# Mutating a minibinder against an archaeal multi-ubiquitin domain-containing protein

The target is a multi-ubiquitin domain-containing protein from Archaea.

Target sequence: MQIENEQCTRHFNIFVNARRHSWEDKTINYSQVVDLAFPPPHGPNEVFTVQYSRGPKENREGTLVEGQEVEIKSGMVFDVTRTDKS

Starting binder sequence: PSLEERFAREFERLYREGKAAGMPEEYVPLLDAYMPGIETMNDLEDFVEKTEDAAELIAELVAKHPEFRRLLRRFKALLRRAKRALRRRKRAQ

Modelled complex:
């Protein structure tokens, strides 16, 4: 009997503000990265800038903006900067 | 041990050798992030991808620290063997 390995999901090791996170999806969106960097709740005047590097070959580095998502790979680095509009 | 297990053990050996040789701190966590896990035992494509990433990282290291050139050659050799194995598996399917 061949056991189909549905329990062995691929996971990725990414870094957010120098902290390692295990992620079990091929993509991550802006809100998810922000929450990893700065756990909610967030203030209404807080603005977050998300930059990444060491991404997949077709998208090695860039800025991730609200409403966007990117494909990831292990070793991908996210840097999140928090600012206050007020 | 399975082919995947033998590949994973070799990757881990190279990782440990790099650390023992004094790999700079900024490279260690990144190379560790490519370390084969449980998924590698059942996913040769994942292993090839992670080994490609490791070779690329070590190439960056060699550009600044040439003493790691042998490590790069060994990661590249492992990558070639894994790619060959993957091609053979695809032909058999």
């Amino acid at each position: 009997m061949q056991i189909e390995n549905e329990q062995c999901t691929r996971h990725f090791n990414i870094f957010v503000n120098a902290r390692r996170h295990s992620w079990e999806d091929k993509t991550i969106n802006y809100s998810q990265v922000v929450d990893l960097a700065f756990p909610p709740p967030h203030g209404p005047n807080e603005v977050f800038t998300v930059q990444y590097s060491r991404g997949p070959k077709e998208n090695r580095e860039g800025t991730l903006v609200e409403g966007q998502e990117v494909e990831i790979k292990s070793g991908m680095v996210f840097d999140v900067t928090r600012t206050d509009k007020s | 041990p399975s082919l995947e297990e033998r590949f994973a053990r070799e990757f881990e050996r190279l990782y440990r050798e790099g650390k023992a040789a004094g790999m700079p701190e900024e490279y260690v966590p990144l190379l560790d992030a490519y370390m084969p896990g449980i998924e590698t035992m059942n996913d040769l494509e994942d292993f090839v991808e992670k080994t490609e990433d490791a070779a690329e990282l070590i190439a960056e290291l060699v550009a600044k620290h040439p003493e790691f050139r042998r490590l790069l050659r060994r990661f590249k050799a492992l990558l070639r063997r894994a790619k060959r194995a993957l091609r053979r598996r695809k032909r058999a399917q």

All structures and effects on binding described here are computed predictions, not measurements.

## N42A, D53L and L57N

Problem: Assess whether N42A, D53L and L57N together damage the binder's predicted binding.

Solution: They do; predicted binding suffers badly. In the parent (the best design so far), loop residue N42 grazes target C8. On helix 3, D53 forms a salt bridge with target K73, and L57 brushes target R54. The variant has no reliable pose. Losing the bridge may contribute, but no single mutation can be blamed.

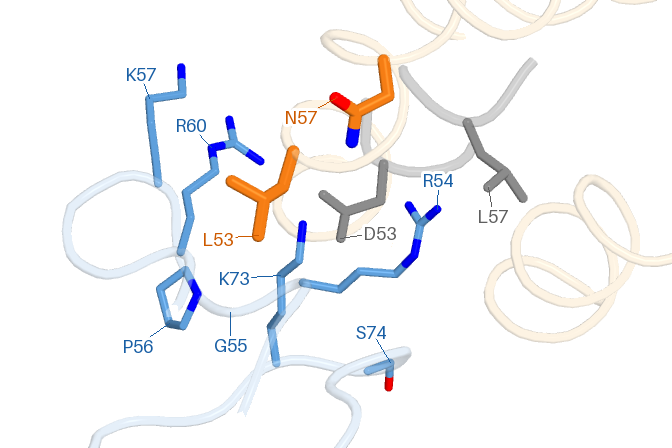
D53L and L57N overlaid on the parent's pose near target R54, R60 and K73, with old side chains gray, new ones orange and target residues blue. Each close-up shows one of several predicted models, with close polar atoms joined by dashes; only those that persist from model to model count as bonds in the text.

## D32F, D46E and E49A

Problem: How would you characterise the impact of D32F, D46E and E49A on the bound state?

Solution: The modelled bound state is greatly destabilised. The parent's D32, on helix 2, pairs with target R20, while D46 and E49, on helix 3, pair with target R10. The variant cannot be placed with confidence, plausibly because it removes acids that complement these arginines.

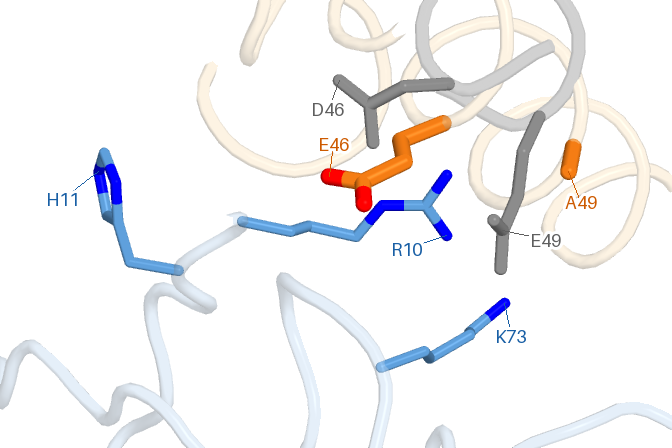
D46E and E49A overlaid on the parent's pose, with target R10, H11 and K73.

## L57D

Problem: Weaker or stronger: the binder with L57D?

Solution: Much weaker, by prediction. Binder L57 only skims target R54, and although an acid might seem a good partner for arginine, no dependable pose emerges. That light contact does not explain the loss; aspartate's poor fit to helices may.

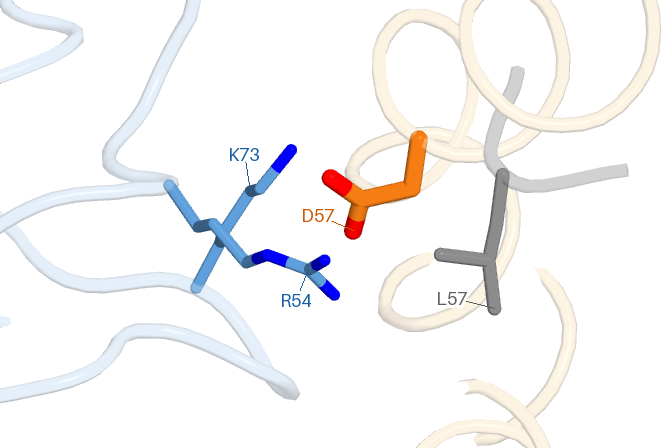
L57D with target R54 and K73.

## A33N, Y34F and E39K

Problem: If we make A33N, Y34F and E39K, do we lose affinity?

Solution: Yes, predicted affinity falls steeply. On the parent's helix 2, A33 makes a backbone hydrogen bond to target N13 and rests on target F15, while Y34 lies against target S74 and G75. Loop residue E39 grazes target C8 and H11. The variant's placement is uncertain, and the mutations' effects cannot be separated.

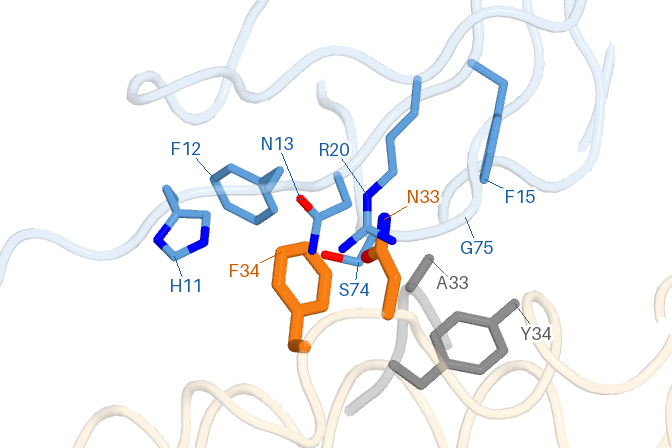
A33N and Y34F overlaid on the parent's pose, with target N13, F15, S74 and G75.

## A33P

Problem: Determine whether the A33P variant retains, exceeds, or falls short of the parent's binding.

Solution: It falls far short in predicted binding, with no trustworthy pose. Proline lacks an amide hydrogen and distorts helices, so it probably disturbs the backbone that binder A33 presents to target N13.

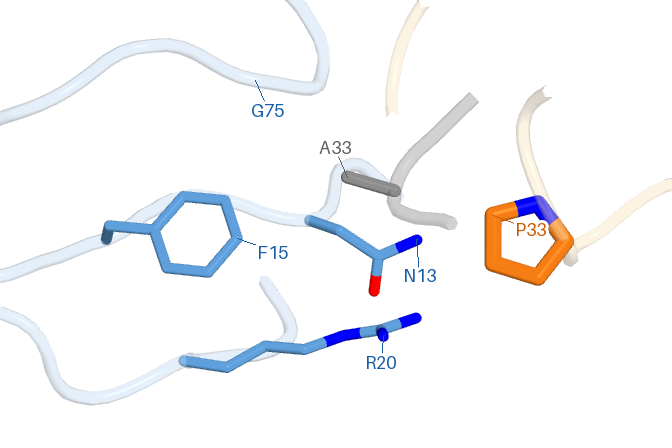
A33P overlaid on the parent's pose, with target N13 and F15.

## L30S

Problem: Assess whether L30S damages binding to the target.

Solution: It does; predicted binding suffers severely. Binder L30, on helix 2, nestles against target F15 and R54, whereas the serine variant finds no clear placement. A small polar side chain probably cannot replace leucine's hydrophobic cover of the aromatic ring.

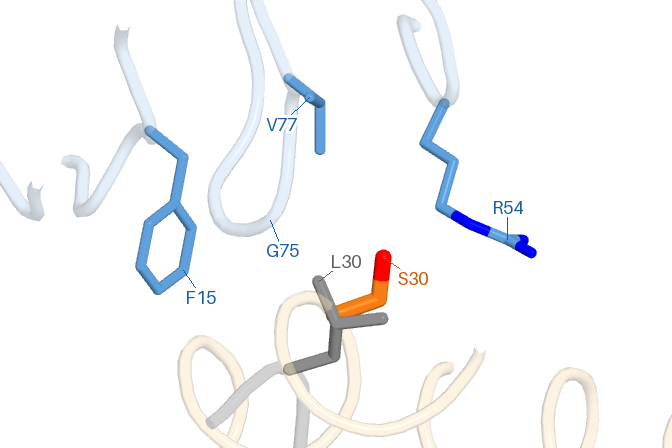
L30S with target F15, R54 and V77.

## E60F

Problem: How would you characterise the impact of E60F on the bound state?

Solution: The modelled bound state is strongly destabilised. Binder E60, on helix 3, forms a salt bridge with target R54. Phenylalanine cannot keep it, and the pose becomes unreliable, suggesting that the charge pair matters.

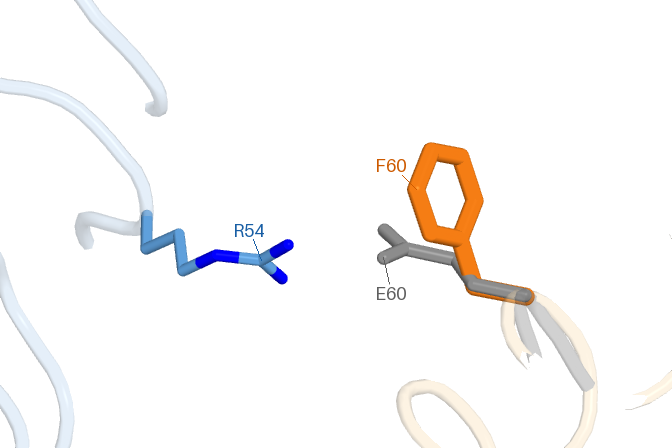
E60F overlaid on the parent's pose, with target R54.

## L57F

Problem: Weaker or stronger: the binder with L57F?

Solution: Weaker in the prediction, with no settled pose. Binder L57 hardly meets target R54, yet both an acid and an aromatic ring do worse there. Leucine's size and helix preference may support the binder's local shape.

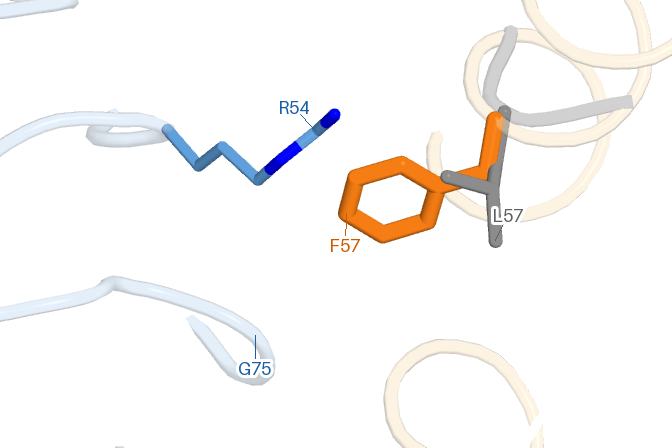
L57F overlaid on the parent's pose, with target R54 and G75.

## A33G

Problem: If we make A33G, do we lose affinity?

Solution: Yes, computed affinity falls, and the pose is uncertain. Glycine could in principle keep the backbone bond to target N13, but it lacks alanine's methyl group for packing against target F15 and may loosen helix 2.

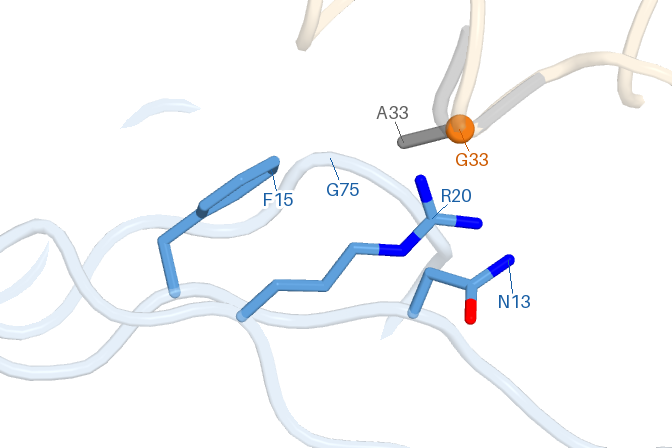
A33G overlaid on the parent's pose, with target N13 and F15.

## D53S

Problem: Determine whether the D53S variant retains, exceeds, or falls short of the parent's binding.

Solution: Its predicted binding exceeds that of the parent, until now the starting design. Binder D53 packs against target K73 and forms a salt bridge with it; S53 makes a hydrogen bond instead. A small polar partner appears sufficient for this lysine, though the contacts do not show why it is better. D53S is carried forward.

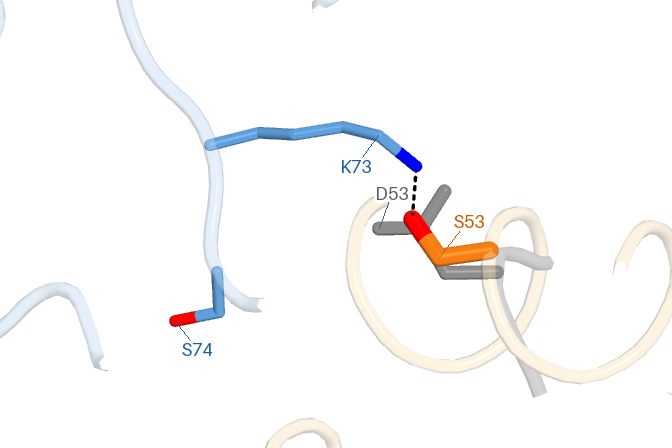
D53S with target K73 and S74.

## A33L, E45L and K50M

Problem: Assess whether A33L, E45L and K50M together damage binding.

Solution: They do; predicted binding drops sharply. On the parent's helix 3, E45 pairs with target R10, and K50 brushes target H11 and S74. The variant has no reliable pose. Leucine may crowd the spot where binder A33 meets target N13 and F15, but the lost charges could also matter.

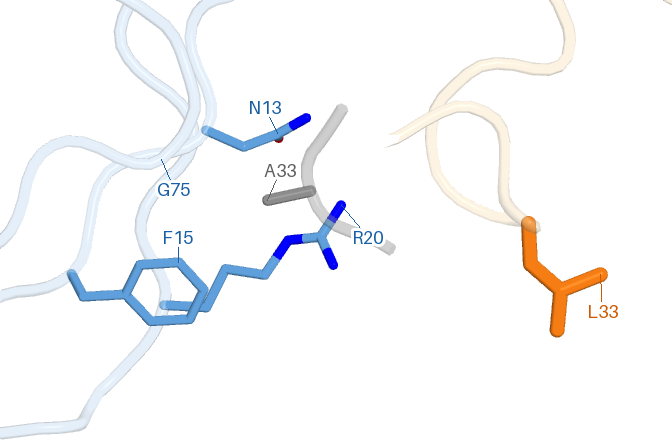
A33L overlaid on the parent's pose, with target N13, F15 and R20.

## D46F on the D53S parent

Problem: How would you characterise the impact of D46F on the bound state?

Solution: The modelled bound state is greatly destabilised. In this parent, D46 has no consistent contact with the target, and the F46 variant cannot be placed confidently. The contacts leave the loss unexplained.

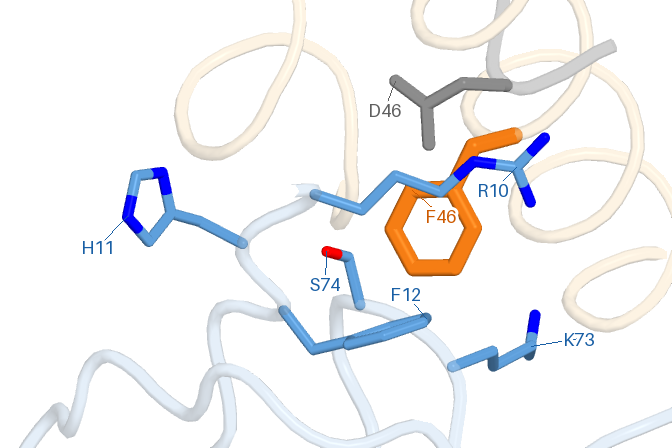
D46F overlaid on the parent's pose, with target R10, H11 and F12.

## E45D

Problem: Weaker or stronger: the binder with E45D?

Solution: Neither; predicted binding is about the same. Binder E45 forms a salt bridge with target R10, while the shorter D45 makes no lasting contact. This bridge seems dispensable, perhaps because other binder acids lie near that arginine. The parent keeps E45.

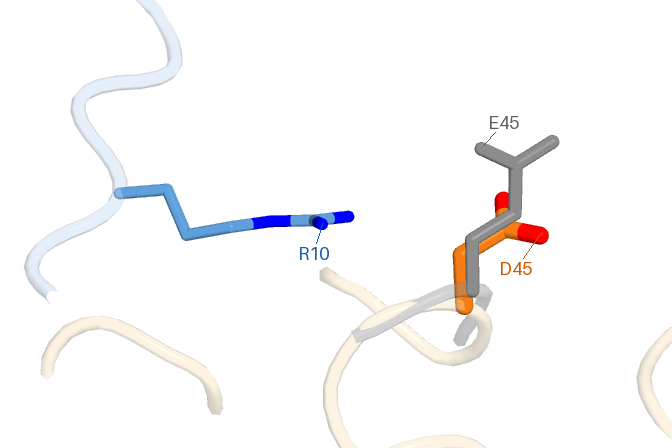
E45D with target R10.

## Y34L

Problem: If we make Y34L, do we lose affinity?

Solution: No, we gain predicted affinity. Binder Y34 lies against target S74 and G75, whereas L34 rests only on S74. The smaller aliphatic side chain may let helix 2 sit more comfortably against this target loop. Y34L joins D53S in the parent.

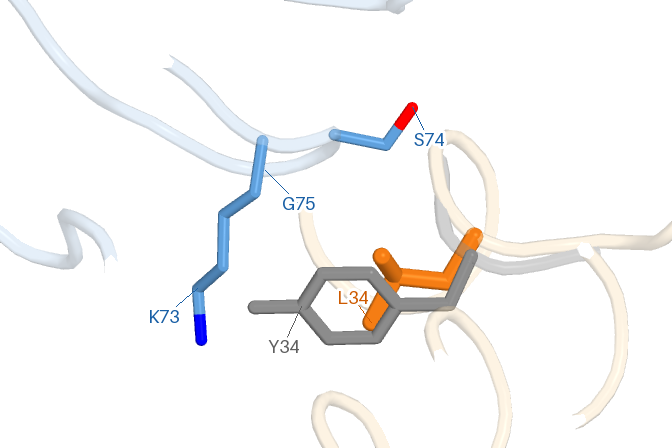
Y34L with target K73, S74 and G75.

## A33N

Problem: Determine whether the A33N variant retains, exceeds, or falls short of the parent's binding.

Solution: It falls short in predicted binding. Binder N33 keeps the backbone bond to target N13, adds a hydrogen bond to that residue's backbone, and packs against target N13, F15 and R20. Binder E49 also gains contacts with target F12 and S74. However, binder P29 and D46 lose their packing against target F15 and R10 respectively, and S53 loses its bond to target K73. The larger side chain seems to shift the binder, gaining local contacts at a cost elsewhere.

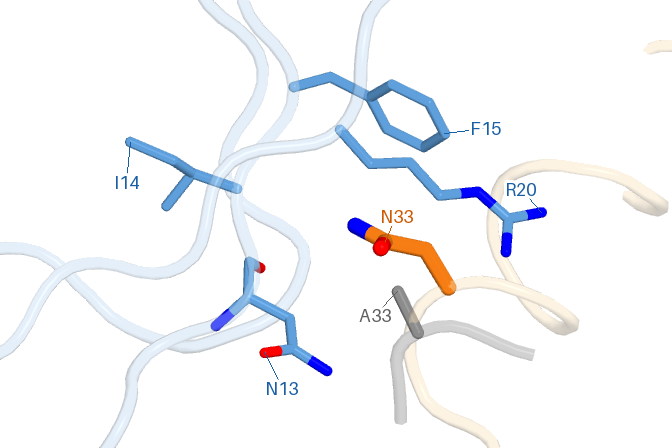
A33N with target N13, F15 and R20.

## D46F on the Y34L and D53S parent

Problem: Assess whether D46F damages binding in this parent.

Solution: It doesn't; predicted binding improves. Here binder D46 packs against target R10 and forms a salt bridge with it. F46 gives up the bridge but lies against both R10 and F12 of the target, whose flat side chains plausibly suit an aromatic ring. Only Y34L distinguishes this variant from the earlier D46F variant, so the effect depends on a residue in another helix. D46F is carried forward.

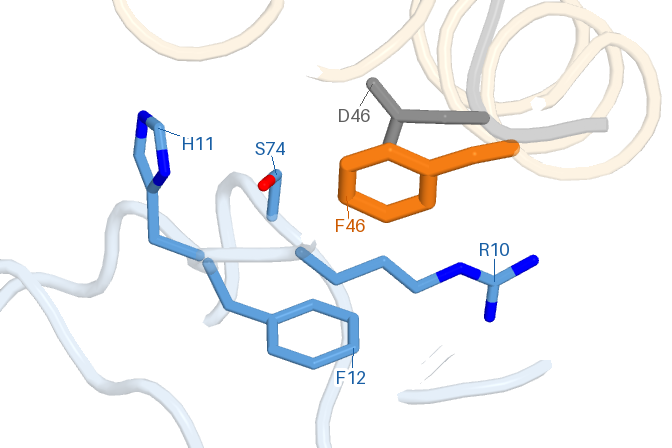
D46F with target R10, H11 and F12.

## K50L

Problem: How would you characterise the impact of K50L on the bound state?

Solution: The modelled bound state is strongly destabilised. Binder K50 grazes target N13 and S74, and L50 still grazes S74. Farther away, binder D32 loses its salt bridge with target R20, and E39 its packing against target H11. The damage may therefore be indirect.

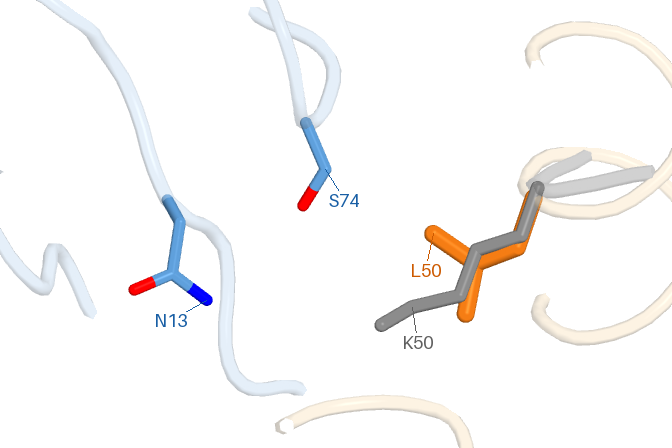
K50L with target N13 and S74.

## E39D, E45D and K50L

Problem: Weaker or stronger: the binder with E39D, E45D and K50L?

Solution: Stronger, by prediction. In the binder's loop, E39 rests against target H11, whereas the shorter D39 hydrogen-bonds to that residue's backbone and packs against target R10. Binder positions 45 and 50 still only brush target R10 and S74 respectively. Since K50L alone does badly and E45D is neutral in an earlier parent, E39D is a plausible contributor, but no variant isolates it. All three are kept.

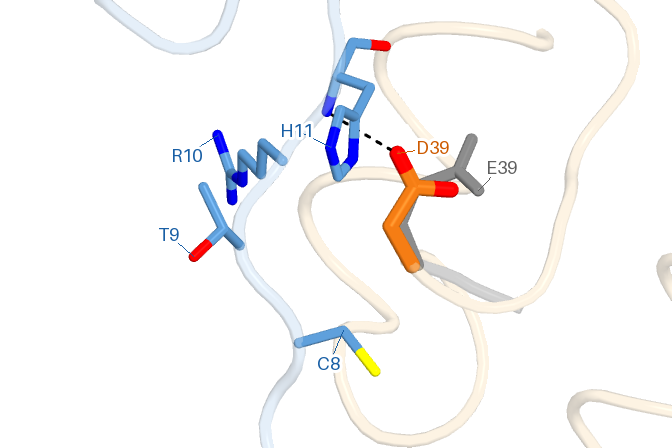
E39D with target C8, T9, R10 and H11.

## The resulting design

The best design carries Y34L, E39D, E45D, D46F, K50L and D53S. It is predicted to bind far better than the start, with a confidently modelled interface.

Final binder sequence: PSLEERFAREFERLYREGKAAGMPEEYVPLLDALMPGIDTMNDLDFFVELTESAAELIAELVAKHPEFRRLLRRFKALLRRAKRALRRRKRAQ

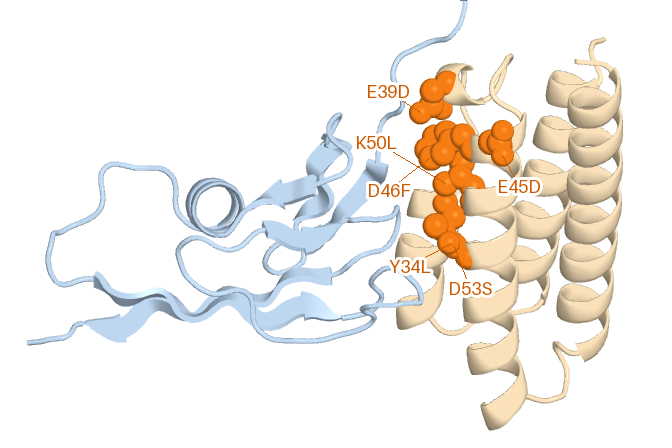
The final complex, with the target pale blue, the binder pale orange and side chains that differ from the start as orange spheres.

## What this target wants from a binder

On binder helix 2, the predictions favor compact nonpolar side chains: P29, L30 and A33 against target F15, and L34 against target S74. Position 33 also makes a backbone hydrogen bond to target N13, and alanine does better there than glycine, proline or asparagine.

They also favor acids facing the target's basic residues: binder D32 with target R20, D43 and E49 with target R10, E56 with target R60 and K73, and E60 with target R54. Yet a salt bridge is not always preferred. Binder S53 suits target K73, and F46 suits target R10 and F12 once L34 is present. Loop residue D39 reaches the backbone of target H11, though it is tested only in combination.

The predictions argue against serine at binder position 30, replacing A33, aspartate or phenylalanine at 57, and phenylalanine at 60. They also disfavor D46F without Y34L, and K50L without its accompanying mutations, so judge each mutation in the parent that will carry it.